A glutamate in the loop between a helix and a β-strand is the landmark of this site, an acidic patch relieved by a few aromatic and aliphatic side chains. It belongs to YhcF, a GntR-family transcriptional regulator from Bacillota, and the binder is a 120-residue nanobody. All structures and effects on binding here are computed, not measured, and may be mistaken.

The target sequence: MIFNDNLPIYIQIMNLIKKRIVIGELKEGDKLPSVRELSTELKVNPNTIQRSYQELEREELVFTQRGMGTFVVENKEIIKDLKKNMASNIVKSFITDMKSLGFNPLEIIELINDSVKEVK

The starting nanobody: QVQLQESGGGLVQAGGSLRLSCAASGSISNIYRMGWYRQAPGKEREFVAGINDRDYTRYADSVKGRFTISRDNDTVYLQMNSLKPEDTAVYYCAAWVLDSRRPGRLKYYWGQGTQVTVSS

Predicted complex (target, then binder):
């Protein structure tokens, strides 16, 4: 995994886990990799992984069961909200980039319409 | 195995406040999270707010900034401020209980519900 310099590493790790949950690679009730395992996989300090897991738990996407590990929450409403929020962030980032290129809202909508016709 | 008793519902004018309480009894040592759901007539039950055993909180978007969930031992409170007619619903207390026989799984318990009616 290649990390972006514009975001704290622990946020990027959170986003990785969130993506795995949304695409179904990590299902409700699944155990996350241990802090050590993920630290080795990503070559990232274990403290950074631990911070990512703590923040994911604060967001209610995972919970820690003492002596057993960290697990994806069993709550379809929370997972549905996660998918919606990630999609919204993609759209927001796209709009920001288009505005930086000088496109106004009508031009953005028009481009999206044209581009949708070309998606296979 | 877990019993939940709600109280504090009632009739209130728009802009007013109510405080709901939910007391848990029975086999309460494995309660991971308690919270509130609501169901308006003709609608599906929806998540309102939750608090876990580490005092992490989560709110539905529709109530953020107006509702505050808190916990005192085995009793959970929902402070509802700036109430709107669309907050009218039966409010259900819920408890999420760790299943010691199935790591990563939760059991849910529900109260009987308390009516909140917000008049315009």
């Amino acid at each position: 995994m290649i990390f972006n310099d514009n975001l704290p590493i622990y946020i990027q790790i959170m986003n990785l886990i969130k993506k795995r949950i949304v695409i179904g690679e990590l299902k409700e009730g699944d155990k996350l990799p241990s802090v050590r395992e993920l630290s080795t996989e990503l070559k990232v300090n274990p403290n950074t992984i631990q911070r990512s897991y703590q923040e994911l738990e604060r967001e209610e996407l995972v919970f820690t069961q003492r002596g057993m590990g960290t697990f994806v929450v069993e709550n379809k409403e929370i997972i549905k909200d996660l998918k919606k929020n990630m999609a919204s962030n993609i759209v927001k980032s796209f709009i920001t980039d288009m505005k930086s290129l000088g496109f106004n809202p009508l031009e953005i909508i028009e481009l999206i319409n044209d581009s949708v016709k070309e998606v296979k | 195995q877990v019993q939940l008793q709600e109280s504090g519902g009632g009739l209130v004018q728009a802009g007013g406040s109510l405080r709901l309480s939910c007391a848990a009894s029975g086999s309460i040592s494995n309660i991971y999270r308690m919270g509130w759901y609501r169901q308006a007539p003709g609608k599906e039950r929806e998540f309102v707010a939750g608090i876990n055993d580490r005092d992490y909180t989560r709110y539905a978007d529709s109530v953020k900034g107006r509702f505050t969930i808190s916990r005192d031992n085995d009793t959970v409170y929902l402070q509802m401020n700036s109430l709107k007619p669309e907050d009218t619903a039966v409010y259900y207390c819920a408890a999420w209980v760790l299943d010691s026989r199935r790591p990563g799984r939760l059991k849910y318990y529900w109260g009987q519900g308390t009516q909140v009616t917000v008049s315009s």

Numbering runs sequentially along each chain, without an antibody scheme. The starting nanobody, our first working design, has no reliably modelled position on the target.

The first candidate is Y56→W + R58→H, in the binder's CDR2, where neither original residue has contacts we can trust. Introducing the pair leaves predicted affinity about the same. The pose remains uncertain, and the starting design stays.

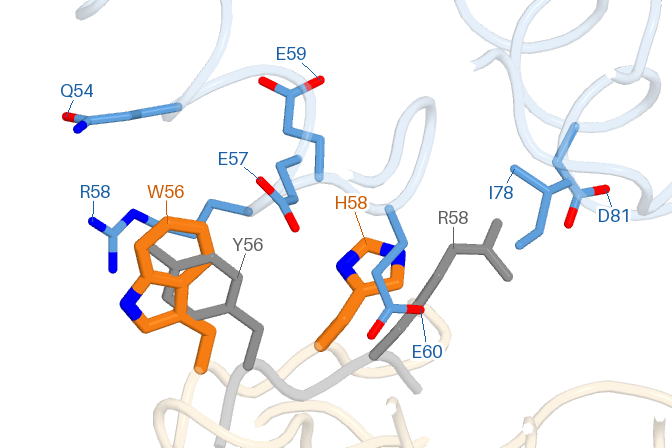
Binder Y56→W + R58→H near target E57, R58, E60 and I78, with old side chains gray, new ones orange and target residues blue. Each close-up shows one of several predicted models, with close polar atoms joined by dashes; the text follows the consensus of the predictions, so the two can differ.

L106→D puts a carboxylate in place of a CDR3 leucine with no known partner. The binder carrying it is predicted to underperform the working design. An added acid may be unwelcome near an acidic surface, but there is no dependable pose to check that against.

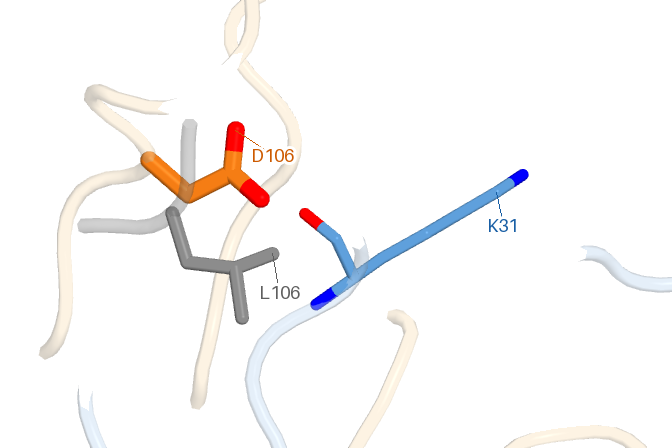
Binder L106→D near target K31, with the old binder laid onto the new pose.

G104→P + Y108→F stiffens CDR3 and removes a hydroxyl, at positions whose contacts are likewise unknown. The bottom line is poorer predicted binding. The complex is still ill defined, and neither mutation can be singled out.

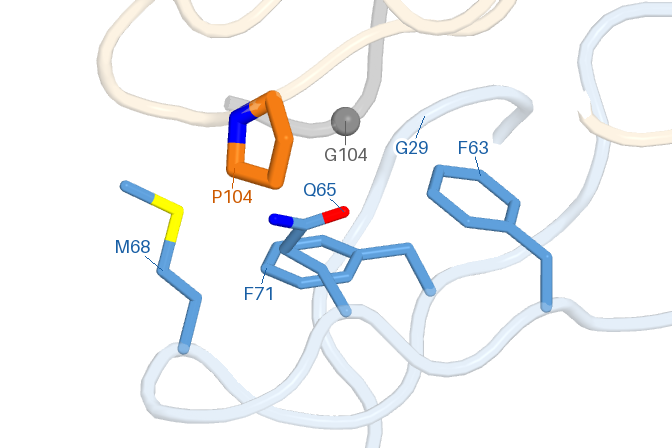
Binder G104→P near target F63, Q65, M68 and F71.

R105→G + L106→S trims two large CDR3 side chains, neither with an established contact. Introducing these mutations lowers predicted affinity. The loop gives up a positive charge and some hydrophobic surface, though no credible pose shows whether either loss matters.

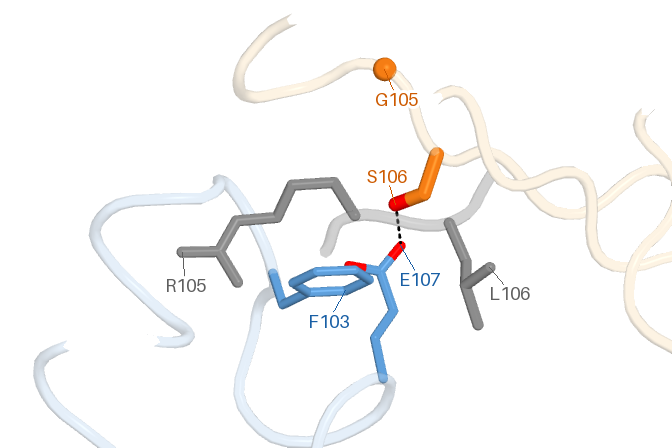
Binder R105→G + L106→S near target F103 and E107, with the old binder laid onto the new pose.

Y56→E swaps the CDR2 tyrosine, still without an assigned partner, for an acid. This candidate is expected to bind less well than the working design. Its placement is unresolved, so there are no contacts to explain why.

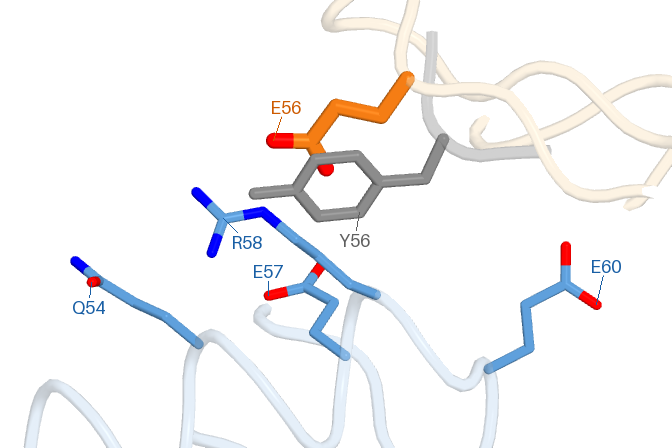
Binder Y56→E near target Q54, E57, R58 and E60.

N52→T + R54→K changes two other CDR2 residues with no trustworthy contacts. The verdict is improved predicted binding, and the model now settles on a definite pose. Binder T52 rests against target E60, the landmark glutamate, while binder K54 lies along target E57 and forms a salt bridge with it. A compact threonine and a flexible cation plausibly suit this acidic end of the helix, though their contributions cannot be separated. This becomes the working design.

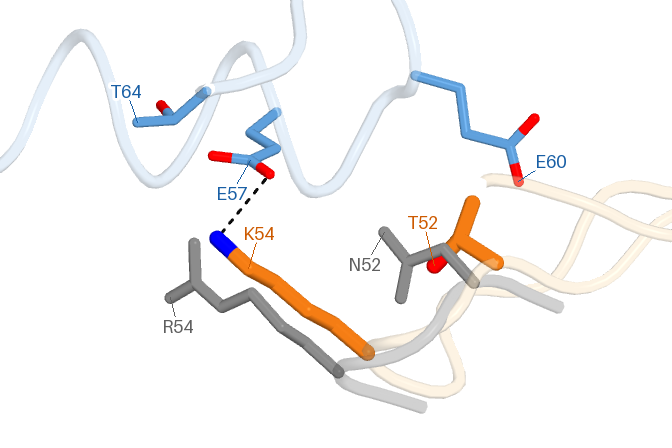
Binder N52→T + R54→K with target E57, E60 and T64.

R33→N + Y56→N alters the binder's CDR1 arginine, which salt-bridges target E60, and its tyrosine, which lies against target E57 and R58. Introducing both sharply reduces predicted affinity, and the defined pose is lost. Asparagine is neutral and shorter than either residue, so it may fail to reach E60, to cover the helix, or both.

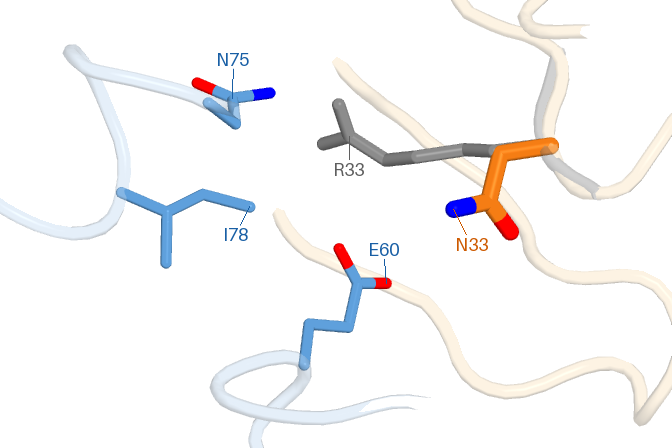
Binder R33→N near target E60, N75 and I78, overlaid on the earlier pose.

Y32→L + Y56→R replaces two binder tyrosines, one against target F63 and the other against target E57 and R58. This binder is predicted to fall far short of the working design and cannot be placed reliably. Leucine may be a poor substitute for ring-to-ring packing, and the new arginine could be repelled by the target's R58; either might suffice.

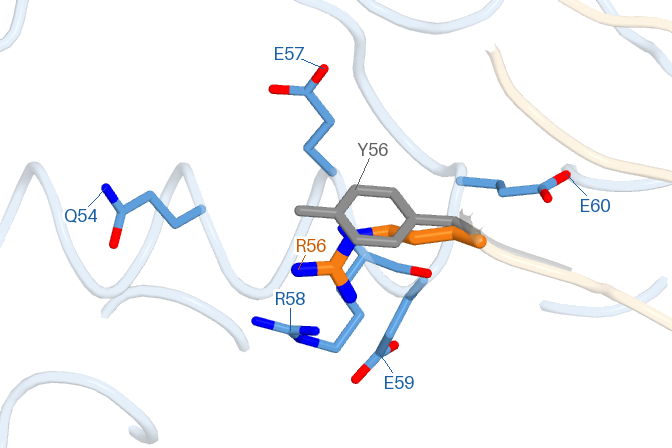
Binder Y56→R near target E57, R58 and E60, overlaid on the earlier pose.

R58→Y acts on a busy binder residue: the arginine hydrogen-bonds to the backbone of target E59, touches E60 and I78, and salt-bridges D81. The upshot is much poorer predicted binding, with no settled pose. As a single mutation, this ties the loss to position 58. Tyrosine offers bulk, but probably cannot replace a flexible positive side chain among these acids.

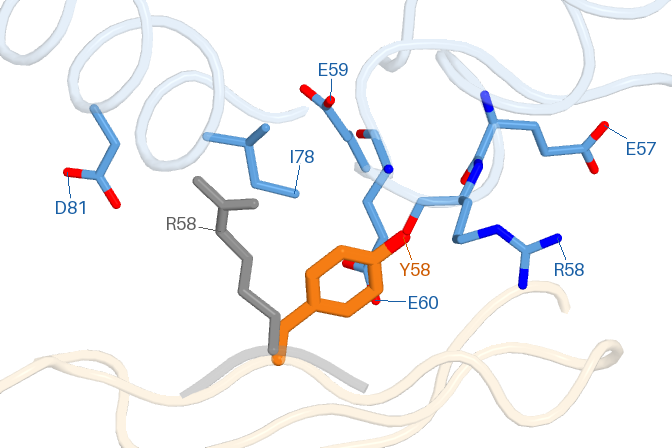
Binder R58→Y near target E59, E60, I78 and D81, overlaid on the earlier pose.

Y32→E + R105→Y removes the binder ring that meets target F63 and the arginine that engages the E28 backbone and the E74 carboxylate. Introducing the pair causes a large drop in predicted affinity, and the docking becomes uncertain. Both mutations make the binder more negative, and one puts a charge beside a phenyl ring, so both are suspects.

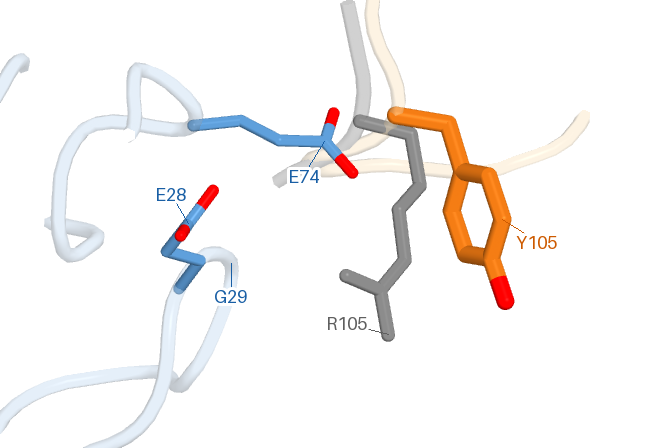
Binder R105→Y near target E28, G29 and E74, overlaid on the earlier pose.

S100→P changes a CDR3 serine that only grazes target M68. The proline version roughly matches the working design in predicted binding. It brushes target Q65 and M68, suggesting a peripheral position that tolerates a constrained backbone. The serine stays.

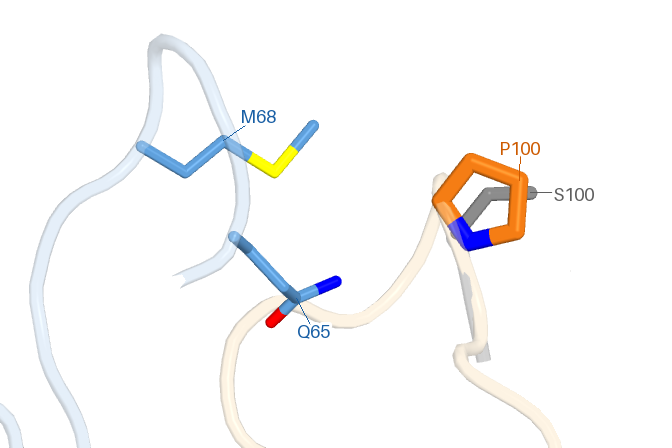
Binder S100→P with target Q65 and M68.

K54→Y + L106→R replaces the binder lysine paired with target E57 and the leucine that sits against target F63 while its backbone bonds to E74. The net result is far weaker predicted binding and no convincing pose. A salt bridge is forfeited and a charge enters a hydrophobic contact, so extra positive charge is presumably no general remedy, even on this surface.

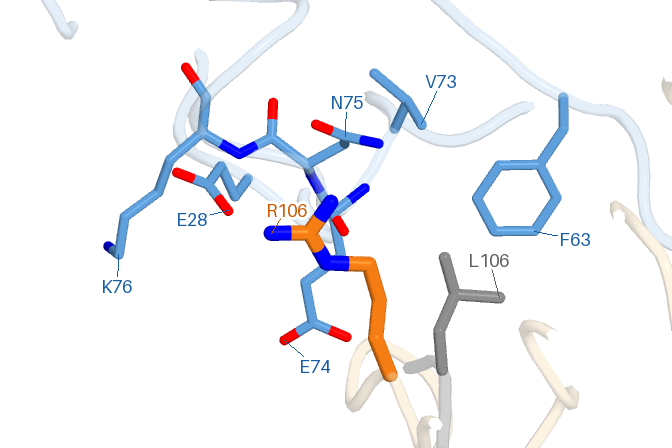
Binder L106→R near target F63, V73 and E74, overlaid on the earlier pose.

R33→H, on its own, changes the binder arginine that salt-bridges target E60. Introducing histidine raises predicted affinity. H33 hydrogen-bonds to E60, and binder R58 now forms a salt bridge there, giving up its bonds to target D81 and the E59 backbone. Binder W96 also gains packing against target V73 and I78. The shorter side chain seems to keep hold of E60 while letting its neighbors fit more closely. H33 joins the working design.

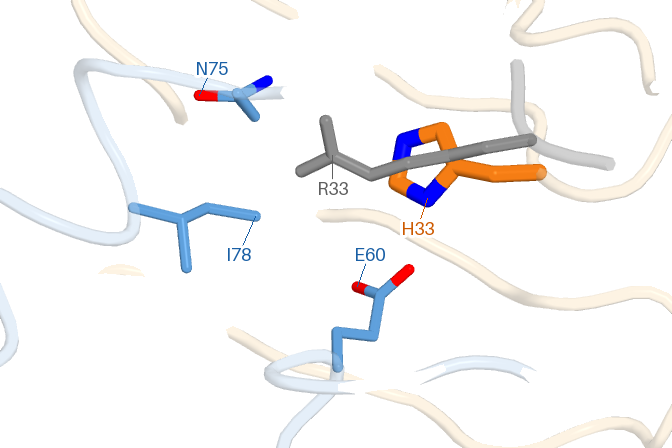
Binder R33→H with target E60, N75 and I78.

Y56→W + Y108→W enlarges two binder aromatics, the first resting on target E57 and R58, the second hydrogen-bonded to the E74 backbone. This candidate is predicted to trail the working design by a wide margin, and its pose is unreliable. Tryptophan lacks the tyrosine hydroxyl and may crowd either spot. W56 appeared in a neutral pair earlier, but with no defined interface then, that does not clear it.

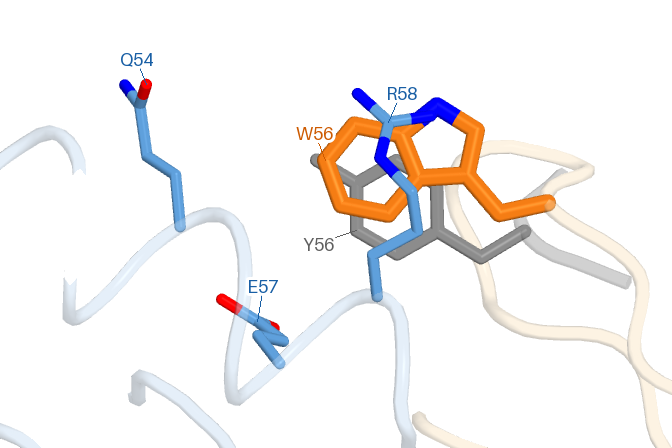
Binder Y56→W near target Q54, E57 and R58.

Y56→E returns, now in a background where the tyrosine is seen to cover target E57 and R58. The bottom line is much poorer predicted binding, with the pose again undefined. Glutamate has fared badly here in both backgrounds, probably because it removes a broad packing surface and brings a negative charge close to target E57.

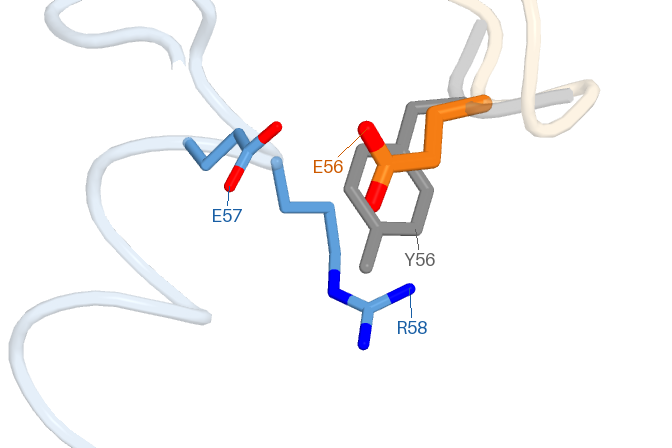
Binder Y56→E near target E57 and R58, overlaid on the earlier pose.

L98→M + S100→P changes a CDR3 leucine lying against target F63 and Q65, along with the serine that skims M68. Introducing the two greatly increases predicted affinity. M98 keeps the leucine's partners, and P100 lightly touches Q65 and M68. Elsewhere, binder Y32 gains contact with target E60 and V73, and binder R105 with target G29. A pliable methionine beside a stiffened loop may let the whole face seat better. Proline alone made little difference before H33 arrived, which hints at the methionine, but M98 is never tested alone. Both are kept.

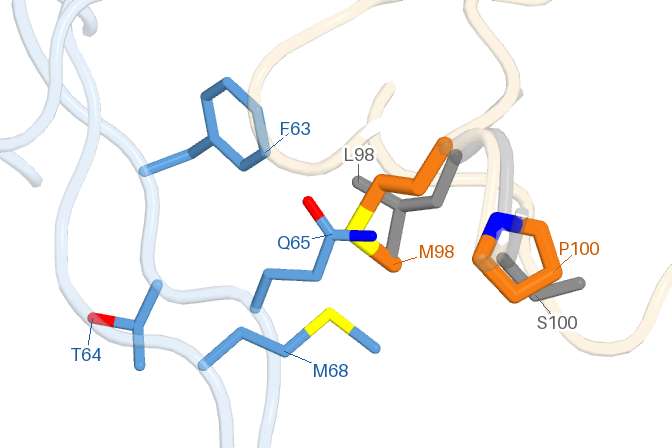
Binder L98→M + S100→P with target F63, T64, Q65 and M68.

That candidate is the best of the run. It carries R33→H + N52→T + R54→K + L98→M + S100→P, has a confidently modelled interface, and is predicted to bind far better than the start.

Its sequence: QVQLQESGGGLVQAGGSLRLSCAASGSISNIYHMGWYRQAPGKEREFVAGITDKDYTRYADSVKGRFTISRDNDTVYLQMNSLKPEDTAVYYCAAWVMDPRRPGRLKYYWGQGTQVTVSS

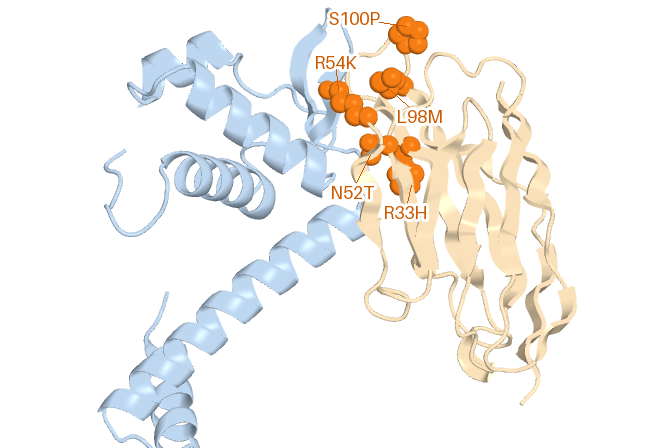
The final complex, with the target pale blue, the binder pale orange and side chains that differ from the start as orange spheres.

On the target's acidic side, the predictions favor well-placed cations and hydrogen-bonding groups. Target E60 is the hub, met by a compact histidine at binder 33, threonine at 52 and arginine at 58. Target E57 takes a lysine at 54, with tyrosine at 56 covering the adjacent helix. Binder D53 sits near E57 as an untested like-charge contact.

On the strands, the models favor aromatic and flexible nonpolar side chains: binder Y32, M98 and L106 around target F63, W96 against V73 and I78, and P103 against M68 and F71. The backbones of binder D99 and G104 bond to target Q65, with proline acceptable between them at 100. Target E74 is held by a salt bridge from binder R105 and by hydrogen bonds involving L106 and Y108.

The clearest things to avoid, on these predictions, are an acid at binder 56 or 106 and tyrosine in place of the arginine at 58. Charges against target F63, removal of the cations at binder 54 and 105, and larger rings at 56 and 108 also look unfavorable, though that evidence comes from paired mutations.